# Designing an antibody Fv against the thioredoxin-like protein Clot

The target was Clot from Arabidopsis thaliana: MTLKKVDANPSTLESSLQELKSDETSRSKINFILFLADNDPTTGQSWCPDCVRAEPVIYKTLEEFPEEVKLIRAYAGDRPTWRTPAHPWRVDSRFKLTGVPTLVRWDGDSVKGRLEDHQAHLPHLILPLLAPST

The starting binder was an antibody Fv: VH: EVQLVQSGAEVKKPGSSVKVSCKASGYTFTHYIMHWVRQAPGQGLEWIGEIDPYDSYTNYNQKFKDRATLTVDKSTSTAYMELSSLRSEDTAVYYCARQLLAMSPLRYLGIWGQGTLVTVSS VL: DIQMTQSPSSVSASVGDRVTITCKASQGIGNKLAWYQQKPGKSPKLLIYAGGSLQSGVPSRFSDSGSGTDFTLTISSLQPEDFATYFCQQALVLPVTFGGGTKVEIK

Predicted structure:
Amino acid sequence: MTLKKVDANPSTLESSLQELKSDETSRSKINFILFLADNDPTTGQSWCPDCVRAEPVIYKTLEEFPEEVKLIRAYAGDRPTWRTPAHPWRVDSRFKLTGVPTLVRWDGDSVKGRLEDHQAHLPHLILPLLAPST
Amino acid sequence: EVQLVQSGAEVKKPGSSVKVSCKASGYTFTHYIMHWVRQAPGQGLEWIGEIDPYDSYTNYNQKFKDRATLTVDKSTSTAYMELSSLRSEDTAVYYCARQLLAMSPLRYLGIWGQGTLVTVSS
Amino acid sequence: DIQMTQSPSSVSASVGDRVTITCKASQGIGNKLAWYQQKPGKSPKLLIYAGGSLQSGVPSRFSDSGSGTDFTLTISSLQPEDFATYFCQQALVLPVTFGGGTKVEIK
Repeated sequence: MTLKKVDANPSTLESSLQELKSDETSRSKINFILFLADNDPTTGQSWCPDCVRAEPVIYKTLEEFPEEVKLIRAYAGDRPTWRTPAHPWRVDSRFKLTGVPTLVRWDGDSVKGRLEDHQAHLPHLILPLLAPST
Repeated sequence: EVQLVQSGAEVKKPGSSVKVSCKASGYTFTHYIMHWVRQAPGQGLEWIGEIDPYDSYTNYNQKFKDRATLTVDKSTSTAYMELSSLRSEDTAVYYCARQLLAMSPLRYLGIWGQGTLVTVSS
Repeated sequence: DIQMTQSPSSVSASVGDRVTITCKASQGIGNKLAWYQQKPGKSPKLLIYAGGSLQSGVPSRFSDSGSGTDFTLTISSLQPEDFATYFCQQALVLPVTFGGGTKVEIK
């Protein structure tokens, strides 16, 4: 099955979530949000080594799942932007982010499961998030 | 292997300043916030402040903000803590400690230097 | 500032005993607490963080419990190498604050 990835930032995440909610092909599908640090423009890699460690494991685990998985990669901004306590995703009542990477199972309206930055690289924690929510 | 190696013990007179160094190795220095913590003899731990080596952004414990200065030298992967206007109650072991998780606002202190004893006496 | 109150200040125990150390935060901190071990003449060592995450190399006889304001570190069967002082620390807000410490002495 194909993992479909879409990139977002604080100004575009809401429109991406709305598009996901209204898309008929996304009904009864498995949707995730992966909150990440931005890439360093000089190296092409993330500012966050925890994200670098987690991304390949997350992508492999989601790609190997037999059903279609949709993933929004939500880039939190550069290091100074993420550092602020008023960051939109830290204060957002749905997310209340405390770290990156954060992997969230999304049902169209709310968070149904979550892995924090110290967990998101562990396949045995990612796999249960793919399970049916009932 | 990740290491934090601090400068040697110092004996100082009241009113002087001390500058403790903390050389990091085994990881990318600019990816992790560096903290400074002190421990007076037989006492608990007291947080002095933190510095992000990426851009030298700092936060200080209010108790120390007028006397403590945290800096980094990215070219040598070294963090520095300077404490001015020393008093006898500043006698303590001073530690640098690296934050556990790079992009976390949560301040878990995962790797510690060996400590630097600073003694302030007349 | 969030005050961290730790008790007892010291405990004497025998090898094999169950040892419990408590830590109370003056405000709710969720599970954003760390425990450190410090042996004489050494720097602190992170044991547990984020509500039960064991740091690499920490034996499974160490566990924690609690959330909000009341937290407990448990050593299920005390070993000779566990003689140390233990500190709790809240990780949620600045300034970073520590408990006063608990000295565990082997009888």

Binder residues carry the prefix H: (heavy chain) or L: (light chain), and unprefixed residues belong to the target. Numbering is sequential along each chain and follows no antibody scheme.

The site considered here spanned helices and loops. The helices supplied Pro49, Asp50, Trp82 and the basic Arg79, Arg83 and Arg90, while the loops supplied Trp47, Thr98, Val100, Glu116 and His118, among others. The starting Fv, the first reference for comparison, could not be placed reliably on the target.

Every structure, gain, loss and neutral effect below was a computational estimate, not a measurement.

## 1. H:Y57E + L:Y49T

For H:Y57E + L:Y49T, the predicted outcome was a loss of affinity. Tyrosines in CDR-H2 and the light framework gave way to smaller polar residues. Lost aromatic surface may have mattered, but neither design had a dependable binding geometry to show it.

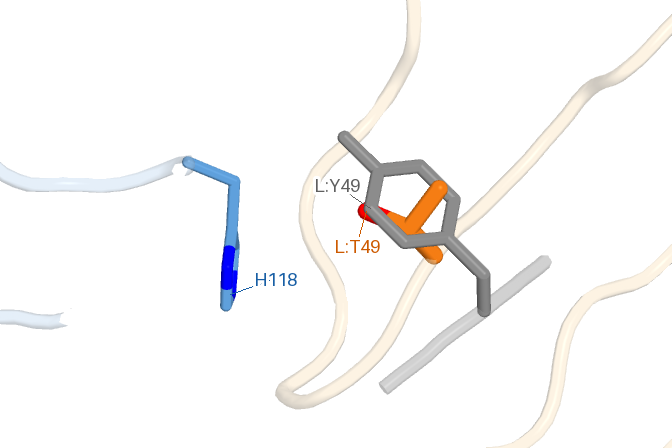
The L:Y49T change with target His118; in close-ups the old side chain is gray, the new one orange and target residues blue. Only one of the repeated predictions is pictured each time, with dashes for its possible hydrogen bonds; the description keeps to bonds found in a majority of the models.

## 2. H:Y57Q + L:S53L

With H:Y57Q + L:S53L in place, predicted binding was weaker than for the reference. The same CDR-H2 tyrosine became a neutral amide, and CDR-L2 gained a hydrophobic side chain. Placement remained uncertain. Both mutants so far lacked H:Y57's ring, hinting that it was useful, although neither isolated it.

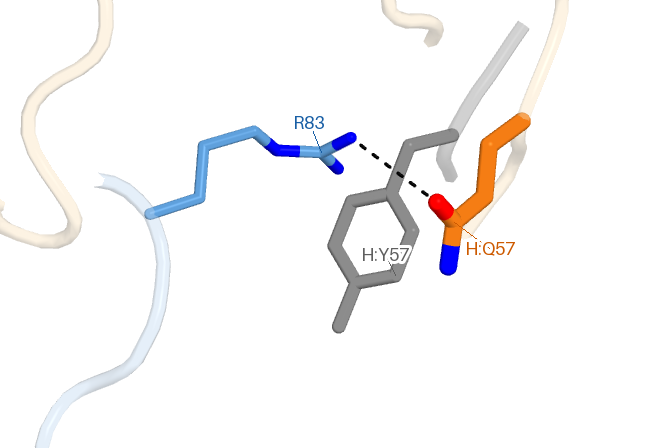
The H:Y57Q change with target Arg83.

## 3. H:D52Y + H:A102H

Where H:D52Y + H:A102H was made, computed affinity fell. Bulky rings replaced a CDR-H2 carboxylate and a CDR-H3 methyl group. No trustworthy contacts were available to explain the loss.

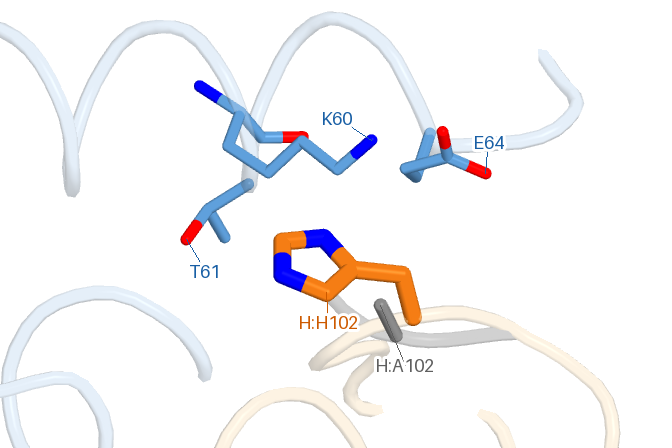
The H:A102H change with target Lys60, Thr61 and Glu64, the reference overlaid on the mutant's pose.

## 4. H:T30Q + H:L101V

Changed by H:T30Q + H:L101V, the Fv was expected to bind less strongly. A polar CDR-H1 side chain grew longer and a hydrophobic CDR-H3 side chain shorter. The complex was again poorly defined, leaving the cause open.

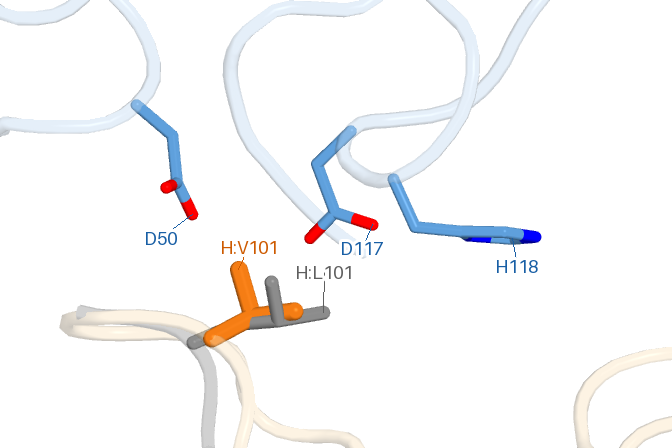
The H:L101V change with target Asp50, Asp117 and His118.

## 5. H:A102S

Under H:A102S, the modelled interface became neither stronger nor weaker. Adding a hydroxyl to this small CDR-H3 residue did not settle the Fv's position, and the starting design remained the reference.

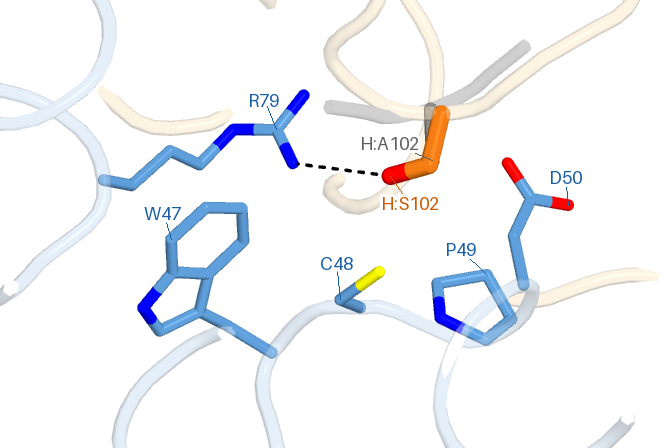
The H:A102S change with target Trp47, Cys48, Pro49, Asp50 and Arg79.

## 6. H:L109F + L:K32R

For H:L109F + L:K32R, the prediction was a gain of affinity, and this mutant became the reference. The Fv now adopted a well-defined position, with L:Arg32 in CDR-L1 forming a salt bridge to Glu116. Arginine keeps lysine's charge but offers a flat group able to donate several hydrogen bonds, which suits a carboxylate.

H:Phe109 in CDR-H3 made no persistent target contact, though it might have supported the loop. Because the changes came together, neither could be credited alone.

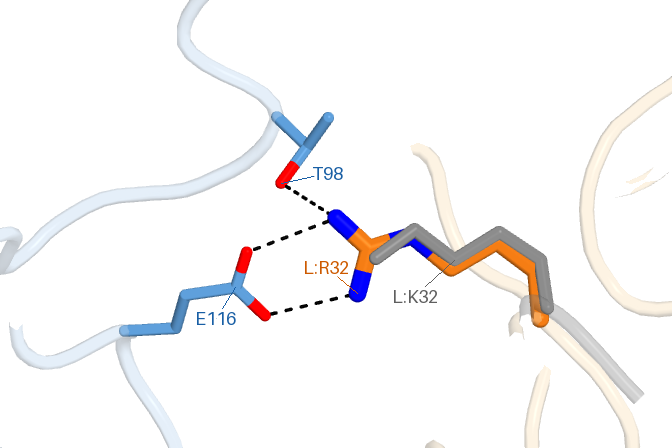
The L:K32R change with target Thr98 and Glu116.

## 7. H:D52W + L:R32N

With H:D52W + L:R32N in place, predicted binding was far weaker than for the reference. H:Asp52 had rested against Arg79 and formed salt bridges with Arg79 and Arg83, while L:Arg32 had paired with Glu116. Neither replacement carried a charge, and the mutant could no longer be placed reliably. Losing charge pairing on both chains was a likely cause, perhaps compounded by tryptophan's bulk.

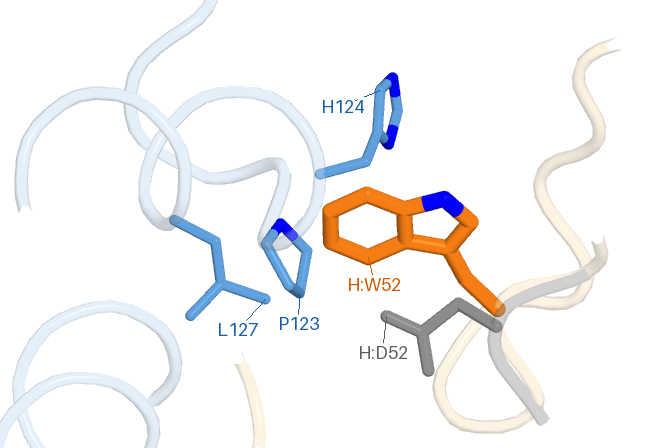
The H:D52W change with target Pro123, His124 and Leu127, the reference overlaid on the mutant's pose.

## 8. H:L106I

Where H:L106I was made, computed affinity climbed, and the change was carried forward. Leucine and isoleucine alike only grazed Thr98, so direct contact did not explain the gain. Nearby, however, H:Ser104 acquired a hydrogen bond to the Thr98 backbone. Isoleucine branches closer to the main chain and may have nudged CDR-H3 into a better-fitting shape.

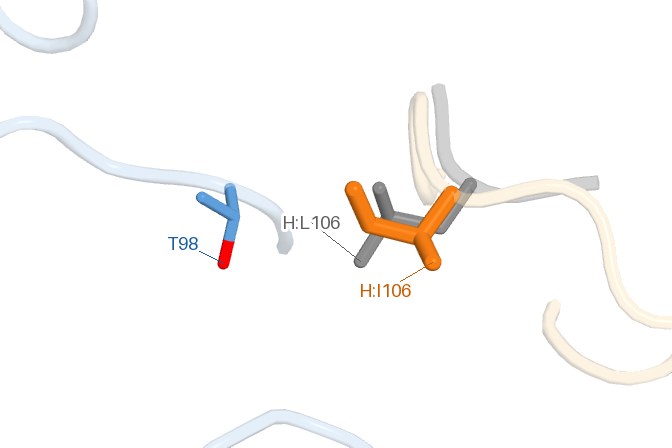
The H:L106I change with target Thr98.

## 9. H:H31F + H:D55W

Carrying H:H31F + H:D55W, the Fv was expected to bind far less strongly. In the reference, H:His31 of CDR-H1 lay against Pro49 and hydrogen-bonded through its backbone to Arg79, and H:Asp55 of CDR-H2 formed a salt bridge with Arg83. With two hydrophobic aromatics in their place, the binding geometry became uncertain. The lost salt bridge was a plausible contributor, but the two effects could not be separated.

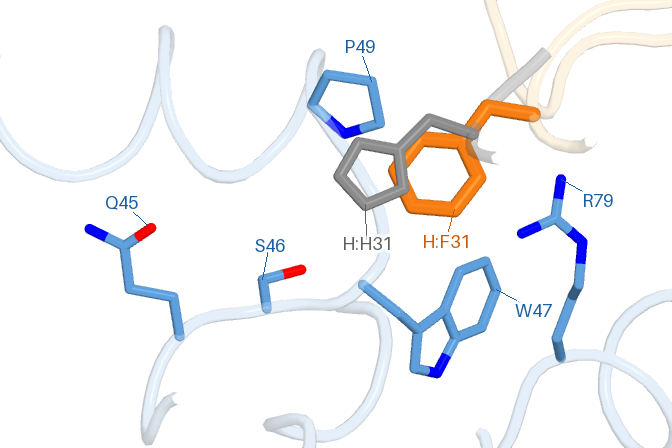
The H:H31F change with target Gln45, Ser46, Trp47, Pro49 and Arg79.

## 10. H:H31D

Under H:H31D, the modelled interface became much weaker. This change alone removed the ring that had rested on Pro49 and left the Fv without a settled position. An acid might have seemed attractive near Arg79, but that arginine had bonded to the backbone of H:His31. Aspartate probably packed poorly on proline, and its charge may have been unwelcome near target acids such as Asp40.

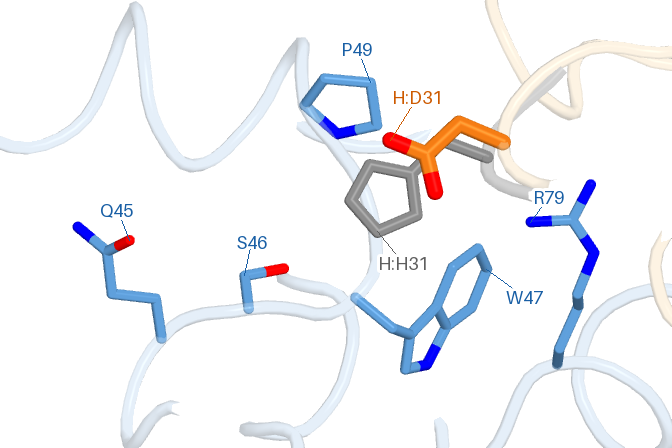
The H:H31D change with target Gln45, Ser46, Trp47, Pro49 and Arg79.

## 11. H:D55Q + H:A102K

For H:D55Q + H:A102K, the predicted outcome was a large loss of affinity. Glutamine could not preserve the salt bridge from H:Asp55 to Arg83. H:Ala102 had sat against Pro49 with its backbone bonded to Asp50, and a long, positive lysine may have fitted badly so close to Arg79. The mutant had no dependable placement, and either change could have been responsible.

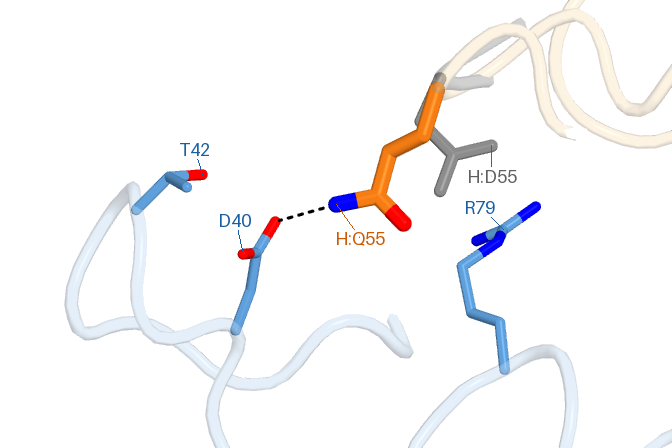
The H:D55Q change with target Asp40, Thr42 and Arg79, the reference overlaid on the mutant's pose.

## 12. H:P105L + L:G30S

With H:P105L + L:G30S in place, predicted binding was far stronger, and this mutant became the reference. H:Pro105 in CDR-H3 had touched Arg90 and Thr98. H:Leu105 kept both contacts, reached Trp82 and formed a backbone-to-backbone hydrogen bond with Thr98. Proline lacks an amide hydrogen, so leucine plausibly supplied a backbone donor as well as more hydrophobic surface.

Elsewhere, H:Tyr54 met Trp47, H:Met103 met Ala37, and the H:Ala102 backbone bonded to Arg79, while H:Ser104 lost its bond to Thr98. Neither L:Gly30 nor L:Ser30 in CDR-L1 touched the target consistently. The contacts thus pointed toward H:P105L, although it was never tested alone.

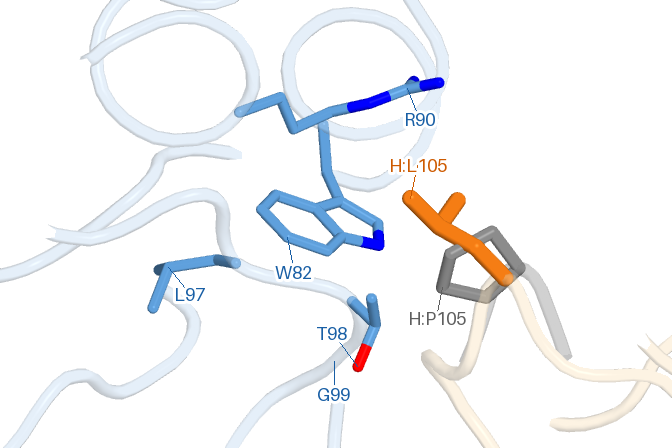
The H:P105L change with target Trp82, Arg90, Leu97, Thr98 and Gly99.

## 13. H:H31Y + L:A50Q

Where H:H31Y + L:A50Q was made, computed affinity was roughly preserved, and the reference stayed as it was. H:Tyr31 retained the Pro49 and Arg79 contacts, added packing against Asp40 and Trp47, and hydrogen-bonded to Asp40 and Thr43. In CDR-L2, L:Gln50 lay against His118 as the alanine had.

H:Leu101 also gained contact with Asp50, but H:Met103 lost Ala37 and Trp47, and H:Ala102 lost its backbone bond to Arg79. Gains in CDR-H1 appeared to be offset in CDR-H3.

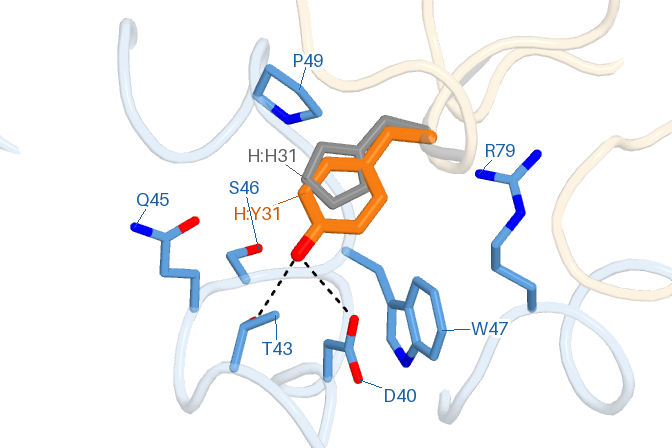
The H:H31Y change with target residues including Asp40, Thr43, Trp47, Pro49 and Arg79.

## 14. H:H31N + H:A102S

Changed by H:H31N + H:A102S, the Fv was expected to bind less strongly. Both new residues still touched Pro49, and H:Ser102 kept the backbone bond to Asp50, but both positions lost their backbone bonds to Arg79. H:Tyr54 also parted from Trp47, and H:Met103 from Ala37 and Cys48.

New contacts from the H:Thr30 backbone to Arg79, H:Leu101 to Asp50 and H:Met103 to Arg83 apparently did not compensate. The neutral result of mutant 5 cast suspicion on the asparagine, but only weakly, since that test lacked a defined interface.

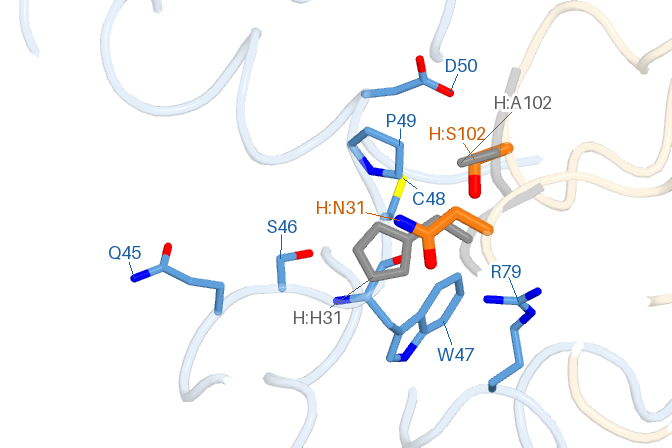
The H:H31N + H:A102S changes with target residues including Trp47, Cys48, Pro49, Asp50 and Arg79.

## The resulting design

Mutant 12 was the best overall, with a confidently modelled interface and far stronger predicted binding than the start. It carried H:P105L + H:L106I + H:L109F + L:G30S + L:K32R.

Its sequence was: VH: EVQLVQSGAEVKKPGSSVKVSCKASGYTFTHYIMHWVRQAPGQGLEWIGEIDPYDSYTNYNQKFKDRATLTVDKSTSTAYMELSSLRSEDTAVYYCARQLLAMSLIRYFGIWGQGTLVTVSS VL: DIQMTQSPSSVSASVGDRVTITCKASQGISNRLAWYQQKPGKSPKLLIYAGGSLQSGVPSRFSDSGSGTDFTLTISSLQPEDFATYFCQQALVLPVTFGGGTKVEIK

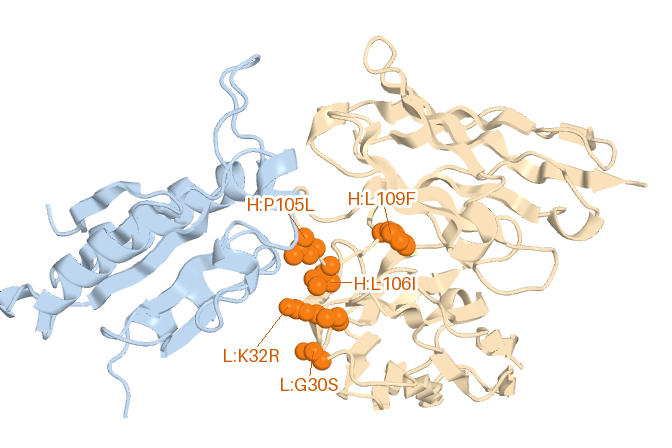
The whole final complex, with the target pale blue, the binder pale orange and side chains differing from the start as orange spheres.

## What Clot wanted from a binder

The predictions favored a largely hydrophobic CDR-H3 with its backbone free to hydrogen-bond. H:Met103 lay among Ala37, Trp47, Cys48, Arg79, Trp82 and Val100. H:Leu105 and H:Ile106 met Thr98, small H:Ala102 fitted against Pro49, and H:Leu101 covered Asp117 and His118.

Around this core they favored complementary charges: acidic H:Asp52 facing Arg79 and Arg83, acidic H:Asp55 facing Arg83, and basic L:Arg32 facing Glu116. Rings completed the interface, with histidine or tyrosine at heavy position 31 and H:Tyr32 on Pro49, H:Tyr54 on Trp47, Arg79 and Pro80, H:Tyr57 on Arg83, and L:Tyr49 on His118.

The clearest thing to avoid was aspartate at heavy position 31. On the less direct evidence of paired changes, the predictions also disfavored removing the salt bridges, replacing H:Tyr57 or L:Tyr49, and putting a bulky residue at heavy position 102.